Interviewer: The target is a DUF2251 domain-containing protein: MMDKTLLVIYEKQTFHVGQDTFIESTVENDNAVVFEDNCETGYFYAVDRSNNGLKVLDGLHIYNVANVTDRHKPSTVKILWNEKLSKAFLSINDYYHAVFDFQNHAGYCRNGFPETNNSWSDIKERKLTDSLLEELYRNNDR

The starting design is a 71-residue minibinder: QYGKSKLLSKKIFDNIDEAVEELESLGYEVEGPYFSNATKDGKEYLSIIHITPIIVDGKEKLLVKIFVREL

Modelled complex:
Amino acid sequence: MMDKTLLVIYEKQTFHVGQDTFIESTVENDNAVVFEDNCETGYFYAVDRSNNGLKVLDGLHIYNVANVTDRHKPSTVKILWNEKLSKAFLSINDYYHAVFDFQNHAGYCRNGFPETNNSWSDIKERKLTDSLLEELYRNNDR
Amino acid sequence: QYGKSKLLSKKIFDNIDEAVEELESLGYEVEGPYFSNATKDGKEYLSIIHITPIIVDGKEKLLVKIFVREL
Repeated sequence: MMDKTLLVIYEKQTFHVGQDTFIESTVENDNAVVFEDNCETGYFYAVDRSNNGLKVLDGLHIYNVANVTDRHKPSTVKILWNEKLSKAFLSINDYYHAVFDFQNHAGYCRNGFPETNNSWSDIKERKLTDSLLEELYRNNDR
Repeated sequence: QYGKSKLLSKKIFDNIDEAVEELESLGYEVEGPYFSNATKDGKEYLSIIHITPIIVDGKEKLLVKIFVREL
């Protein structure tokens, strides 16, 4: 029997795409992420909260508001963490858009954009595929 | 409380370094491109340099939007 890891919903909110939204999820080991819709674009960030500040580690483009056709209908955003609090998953309408892996210092999203250009991560390929998502979902740190 | 996101600049550039220079010319000390911390006049910001590749006169360019949000 394959070992399965549960994801815990830490944030669940209804929002409208294109309306200002800023949702932080900080967990007990100070790993933290932010979902933002700034009225033009949806983003997901990895941040460091260990010094009472908000230090940006990495960021991912999730969507352009102009490309979303049903913006007047509400959407549900969730931020989920694995049990070890080493991976954060972003879901919108039960579709996984992005993952931050704090153990391996990597961010992945469906568009694979923008390129990695920070001091926290050096991965070259950051596109989130269903296969990678399944691996990340099951491949928890100890 | 965090501030609201503000569009500071929307311009066409050849590369991301030009966008960083633009943000610096507006008085921000910027830690990096794309997603970064920035400071101006003793205040802390989250800065975003959002790029969209475009074609202008047969050449690849970047349409760049620069946002800041006060932390």

Where do they meet?

Designer: The binder lies across target strands carrying F22, Y43, Y45, K55 and V56, and reaches target loops around E40 and from F113 to N117. All structures and effects here are computed, with none measured by experiment. Each change is made to the parent, meaning the best binder design so far.

Interviewer: Binder F35 rests against target Y43, Y45, G59 and P114. Would F35→P hurt how this binder sticks?

Designer: Yes, it's predicted to hurt. Proline keeps only target Y45 and G59, and binder Y34 loses its hold on target E115. Proline lacks a backbone NH and restricts the chain, so it probably distorts this second strand.

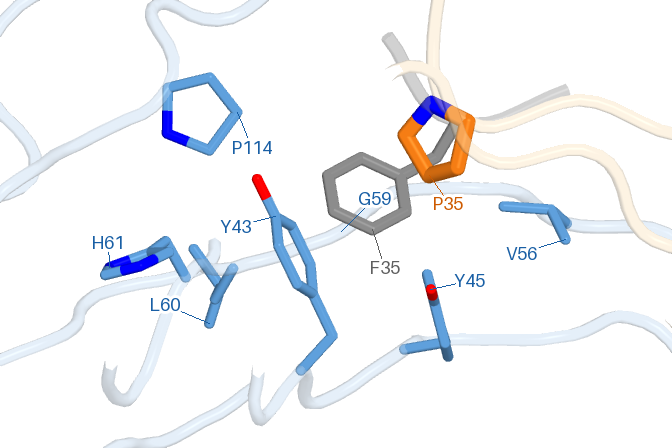
F35→P near target Y43, Y45, G59 and P114, with the old side chain gray, the new one orange and target residues blue. In every panel, a dashed line is a polar contact in that particular model; the text goes by what most predictions agree on, which may be fewer bonds.

Interviewer: K4, in a binder loop, just grazes target D20. What's the verdict on K4→R?

Designer: Unfavourable, with weaker predicted binding. Arginine keeps the charge and brushes target D20 and F22. These contacts don't explain the drop.

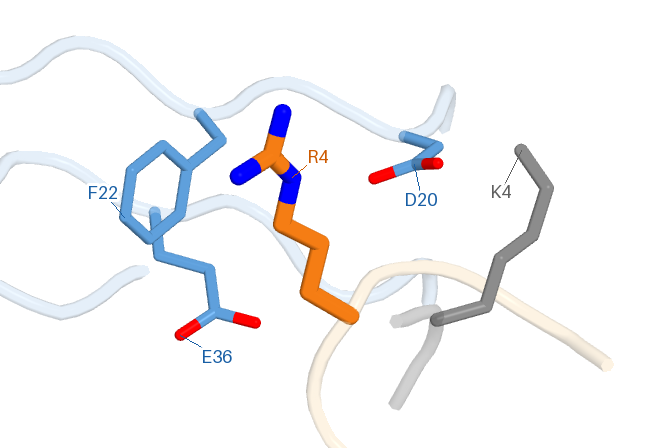
K4→R near target D20, F22 and E36.

Interviewer: L46, on the binder's third strand, sits against target Y45 and V56. I claim L46→Y would impair recognition. True?

Designer: True, recognition is expected to suffer badly. No reliable bound arrangement emerges, so I can only infer that the larger, hydroxyl-bearing ring doesn't fit where leucine does.

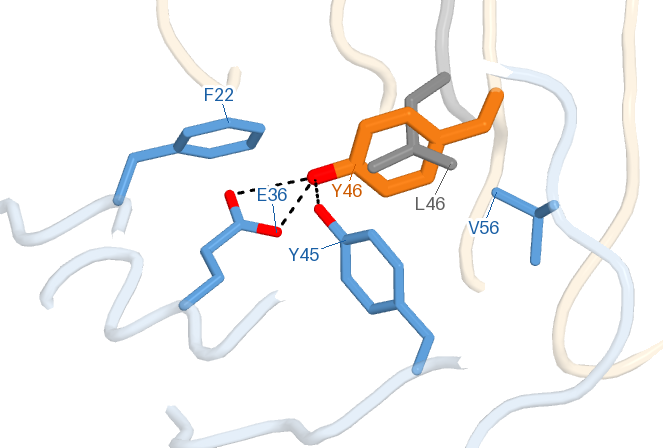
L46→Y among target F22, E36, Y45 and V56.

Interviewer: S36, on the binder's second strand, lightly contacts target V56. Does S36→V push affinity up or down?

Designer: Down sharply, in the prediction. Valine makes no lasting target contact, and the hydrogen bonds from binder Y34 to target E115 and binder H50 to target Y43 disappear. The extra bulk may shift how the binder sits.

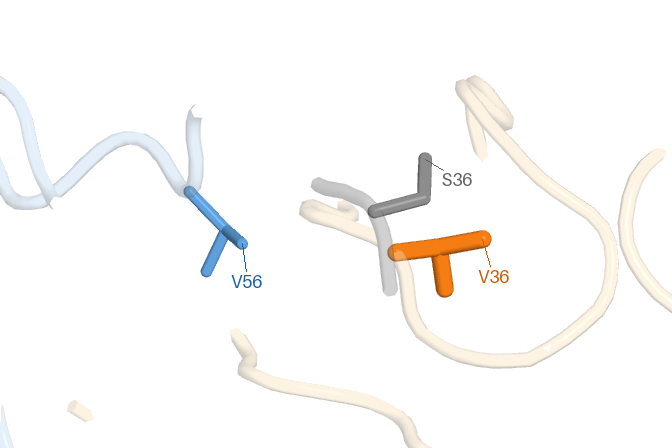
S36→V beside target V56.

Interviewer: Is it true that S36→M, at that same serine, would leave binding unaffected?

Designer: No, predicted binding drops, though less than with valine. Methionine finds no stable partner, and binder Y34 loses target E115 and N117. The position seems to prefer something small and polar, and valine's branching near the backbone may be especially awkward.

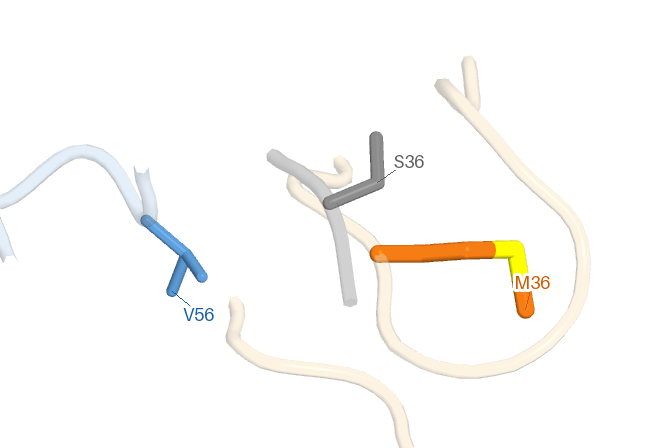
S36→M beside target V56.

Interviewer: T52, on the binder's third strand, has no consistent contact with the target. Would T52→D hurt?

Designer: No, it's predicted to help, actually. Aspartate comes just within reach of target N64, whose amide could donate a hydrogen bond to it, though the contact is faint here. This design becomes the parent.

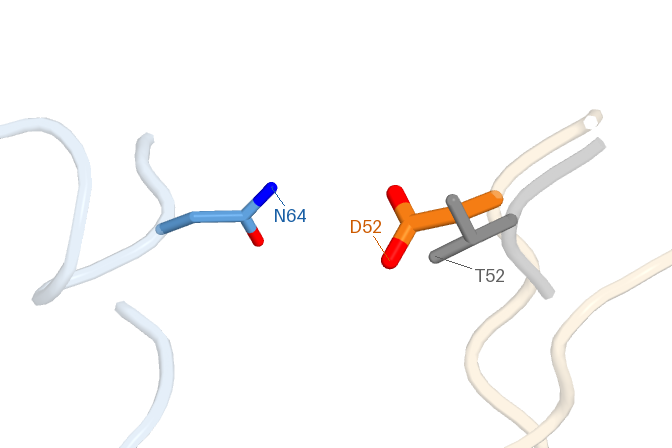
T52→D beside target N64.

Interviewer: Nearby, binder H50 leans on target T41 and H61 and hydrogen-bonds to target Y43 and N64. What's the verdict on H50→P?

Designer: Unfavourable, with weaker modelled binding. Proline only skims target Y43, and binder Y34 loses its hydrogen bond to target E115. Both the missing polar ring and a disturbed strand could contribute.

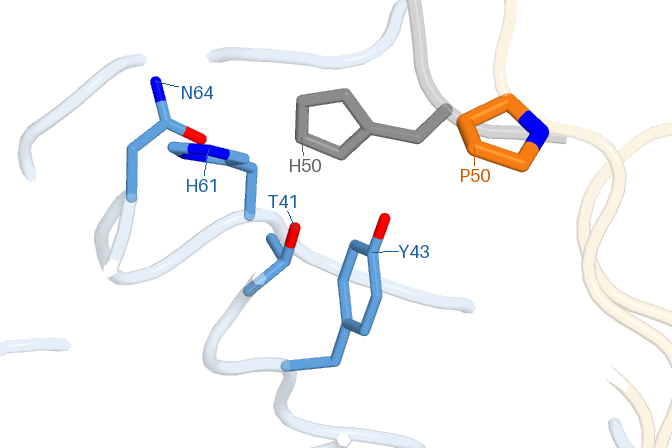
H50→P among target T41, Y43, H61 and N64.

Interviewer: In this parent, binder I51 has no regular target partner. Suppose I say I51→L would impair recognition. True?

Designer: Not true; predicted recognition stays steady. Leucine grazes target H61, and the similar hydrophobic side chain apparently adds little. The parent keeps isoleucine.

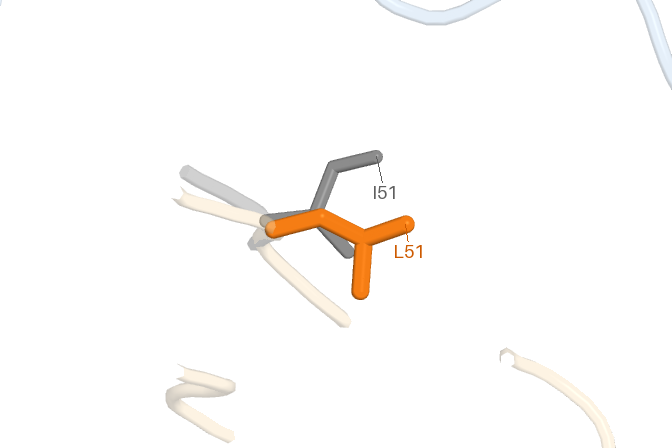
I51→L, with no target residue close enough to draw.

Interviewer: L7, on the binder's first strand, only brushes target E40. In your opinion, does L7→R push affinity up or down?

Designer: Up, as computed. Arginine lies against target E40 and forms a salt bridge with it. A long, positive side chain probably suits this acidic loop residue better than a hydrocarbon does. The change joins T52→D in the parent.

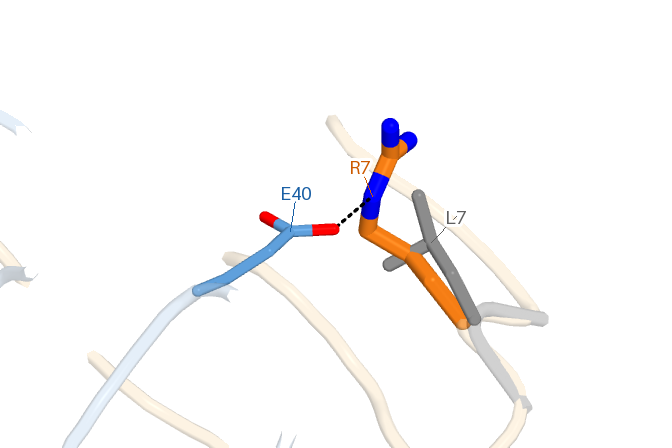
L7→R beside target E40.

Interviewer: N37, on the binder's second strand, touches target K55 and hydrogen-bonds to the backbone of target L54 and V56. Would N37→D leave binding unaffected?

Designer: No, binding is predicted to fall steeply. Aspartate gains a salt bridge with target K55 and keeps the bond to V56, but loses the one to L54. Asparagine's amide can both donate and accept hydrogen bonds, whereas a carboxylate only accepts. The charge pair apparently can't make up for that.

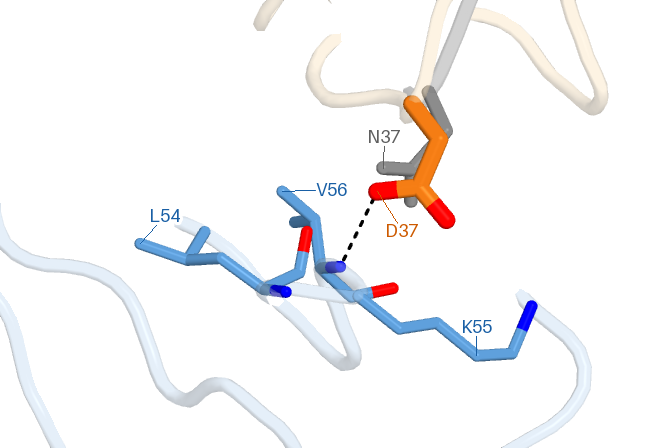
N37→D alongside target L54, K55 and V56.

Interviewer: Binder F35 now contacts target Y43, Y45, G59, L60, H61 and P114. Would F35→E hurt?

Designer: Yes, it's predicted to hurt a great deal. The binder can't be placed with confidence, so there are no new contacts to trust. Burying a negative charge in this largely nonpolar patch is probably costly.

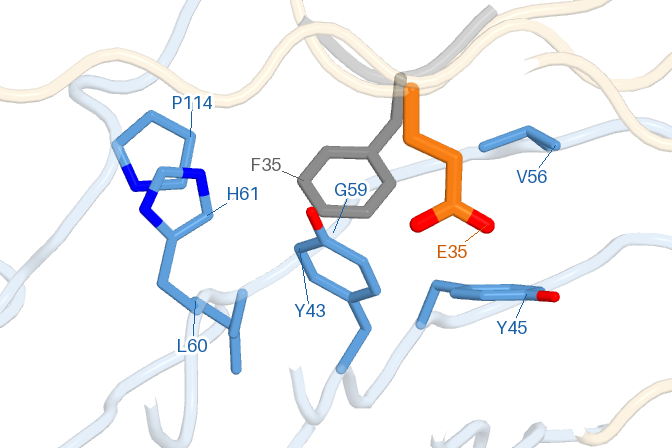
F35→E laid onto the parent's pose, near target Y43, Y45, H61 and P114.

Interviewer: E29, in a binder loop, makes no persistent target contact. What's the verdict on E29→S?

Designer: Neutral. Computed binding is about the same. Serine doesn't engage the target either, which is presumably why, and the parent stays as it is.

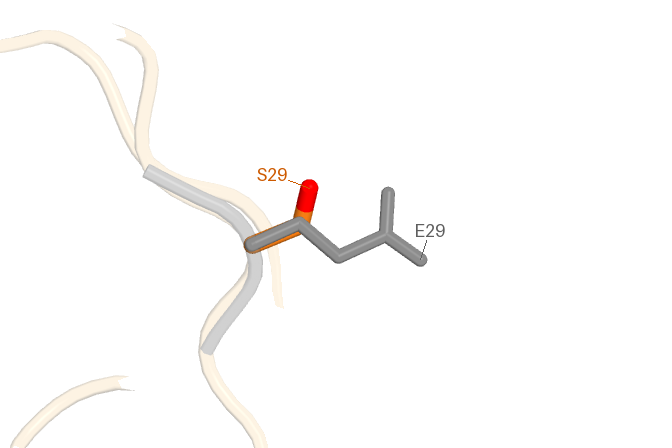
E29→S, with no target residue near enough to show.

Interviewer: I48, on the binder's third strand, rests on target Y43. True or false: I48→V would impair recognition?

Designer: False; recognition is expected to hold steady. Valine still reaches target Y43, so isoleucine's extra carbon seems dispensable. The change isn't carried forward.

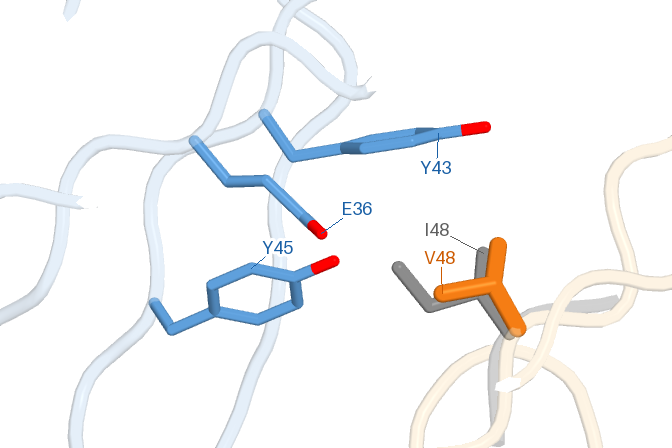
I48→V near target E36, Y43 and Y45.

Interviewer: Y34, in a binder loop, lies along target P114, E115 and N117 and hydrogen-bonds to E115. Which way does Y34→K move affinity?

Designer: Far down, by prediction. Lysine bonds to the backbone of target E115 and touches N117, but it forms no salt bridge and loses P114. Binder F35 also loses target L60 and H61. A flexible chain probably can't replace the ring's broad surface.

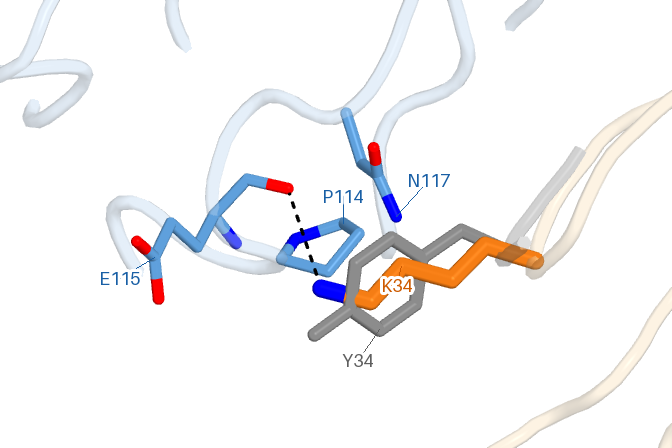
Y34→K alongside target P114, E115 and N117.

Interviewer: Binder F35 still spans the patch from target Y43 and Y45 across to P114. Is it true that F35→P would leave this parent's binding unaffected?

Designer: No, modelled binding drops here too. Proline keeps target Y43, Y45 and G59, but binder Y34 again lets go of target E115. That repeated loss suggests a backbone disturbance reaching the neighbouring residue.

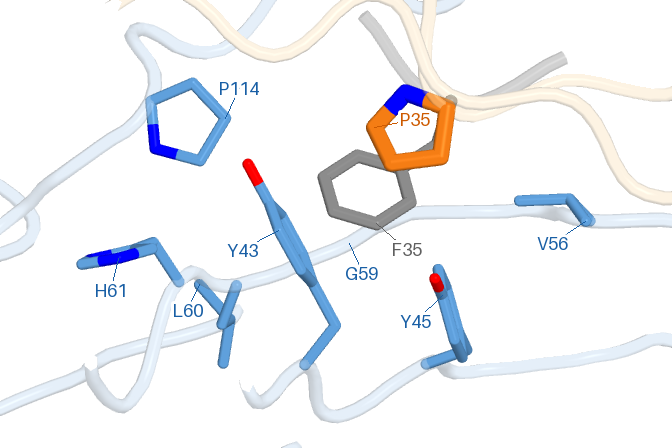
F35→P among target Y43, Y45, G59, L60, H61 and P114.

Interviewer: Would F35→A, at that same patch, hurt how the binder sticks?

Designer: No, it's expected to help. Alanine touches only target Y45, but binder N37 gains contact with target V56 and binder I48 with target Y45, while binder L46 trades target V56 for F22. A small side chain may let its neighbours settle closer, without proline's constraint or glutamate's charge. This becomes the parent.

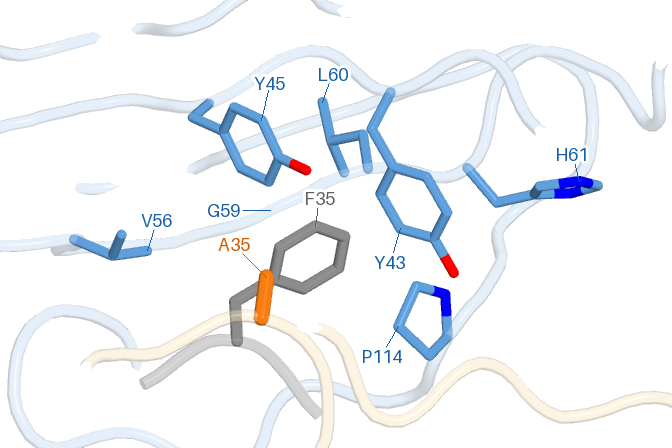
F35→A near target Y43, Y45, V56 and P114.

Interviewer: Binder Y34 retains its contacts with target P114, E115 and N117. What's the verdict on Y34→T?

Designer: Unfavourable, with weaker predicted binding. Threonine scarcely reaches target N117, and binder I51 loses a contact it has in this parent with target F113. As with lysine, the missing aromatic surface is the likely cause.

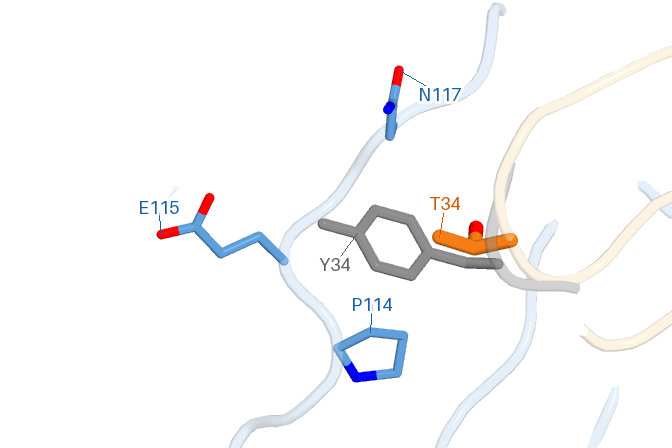
Y34→T alongside target P114, E115 and N117.

Interviewer: Which design ranks highest overall?

Designer: The one with L7→R + F35→A + T52→D, predicted to bind far better than the start: QYGKSKRLSKKIFDNIDEAVEELESLGYEVEGPYASNATKDGKEYLSIIHIDPIIVDGKEKLLVKIFVREL

Its interface is modelled with confidence, and binder D52 and H50 both hydrogen-bond to target N64.

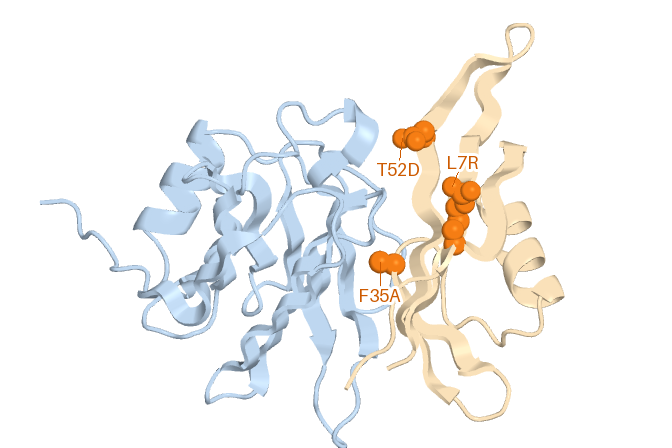
The final complex, with the target pale blue, the binder pale orange and the side chains that differ from the start as orange spheres.

Interviewer: So what does this target want from a binder?

Designer: The predictions favour tyrosine at binder position 34 against the target's P114 to N117 loop, and an amide at 37 to pair with the backbone of target L54 and V56. Over target Y43 and Y45, they favour alanine at binder position 35, leucine at 46, isoleucine or valine at 48, and histidine at 50. Binder R7 suits target E40, and binder D52 suits target N64.

Binder Y2 and F67 add packing, and salt bridges link binder E31 to target K55, binder K65 to target E40, and binder R69 to target D20 and E36, though no change tests their worth.

In the binder, the predictions disfavour proline at 35 or 50, negative charge at 35 or 37, larger side chains at 36, tyrosine at 46, arginine at 4, and losing the ring at 34. A side chain's fit with its neighbours seems to matter more than how much of the target it touches.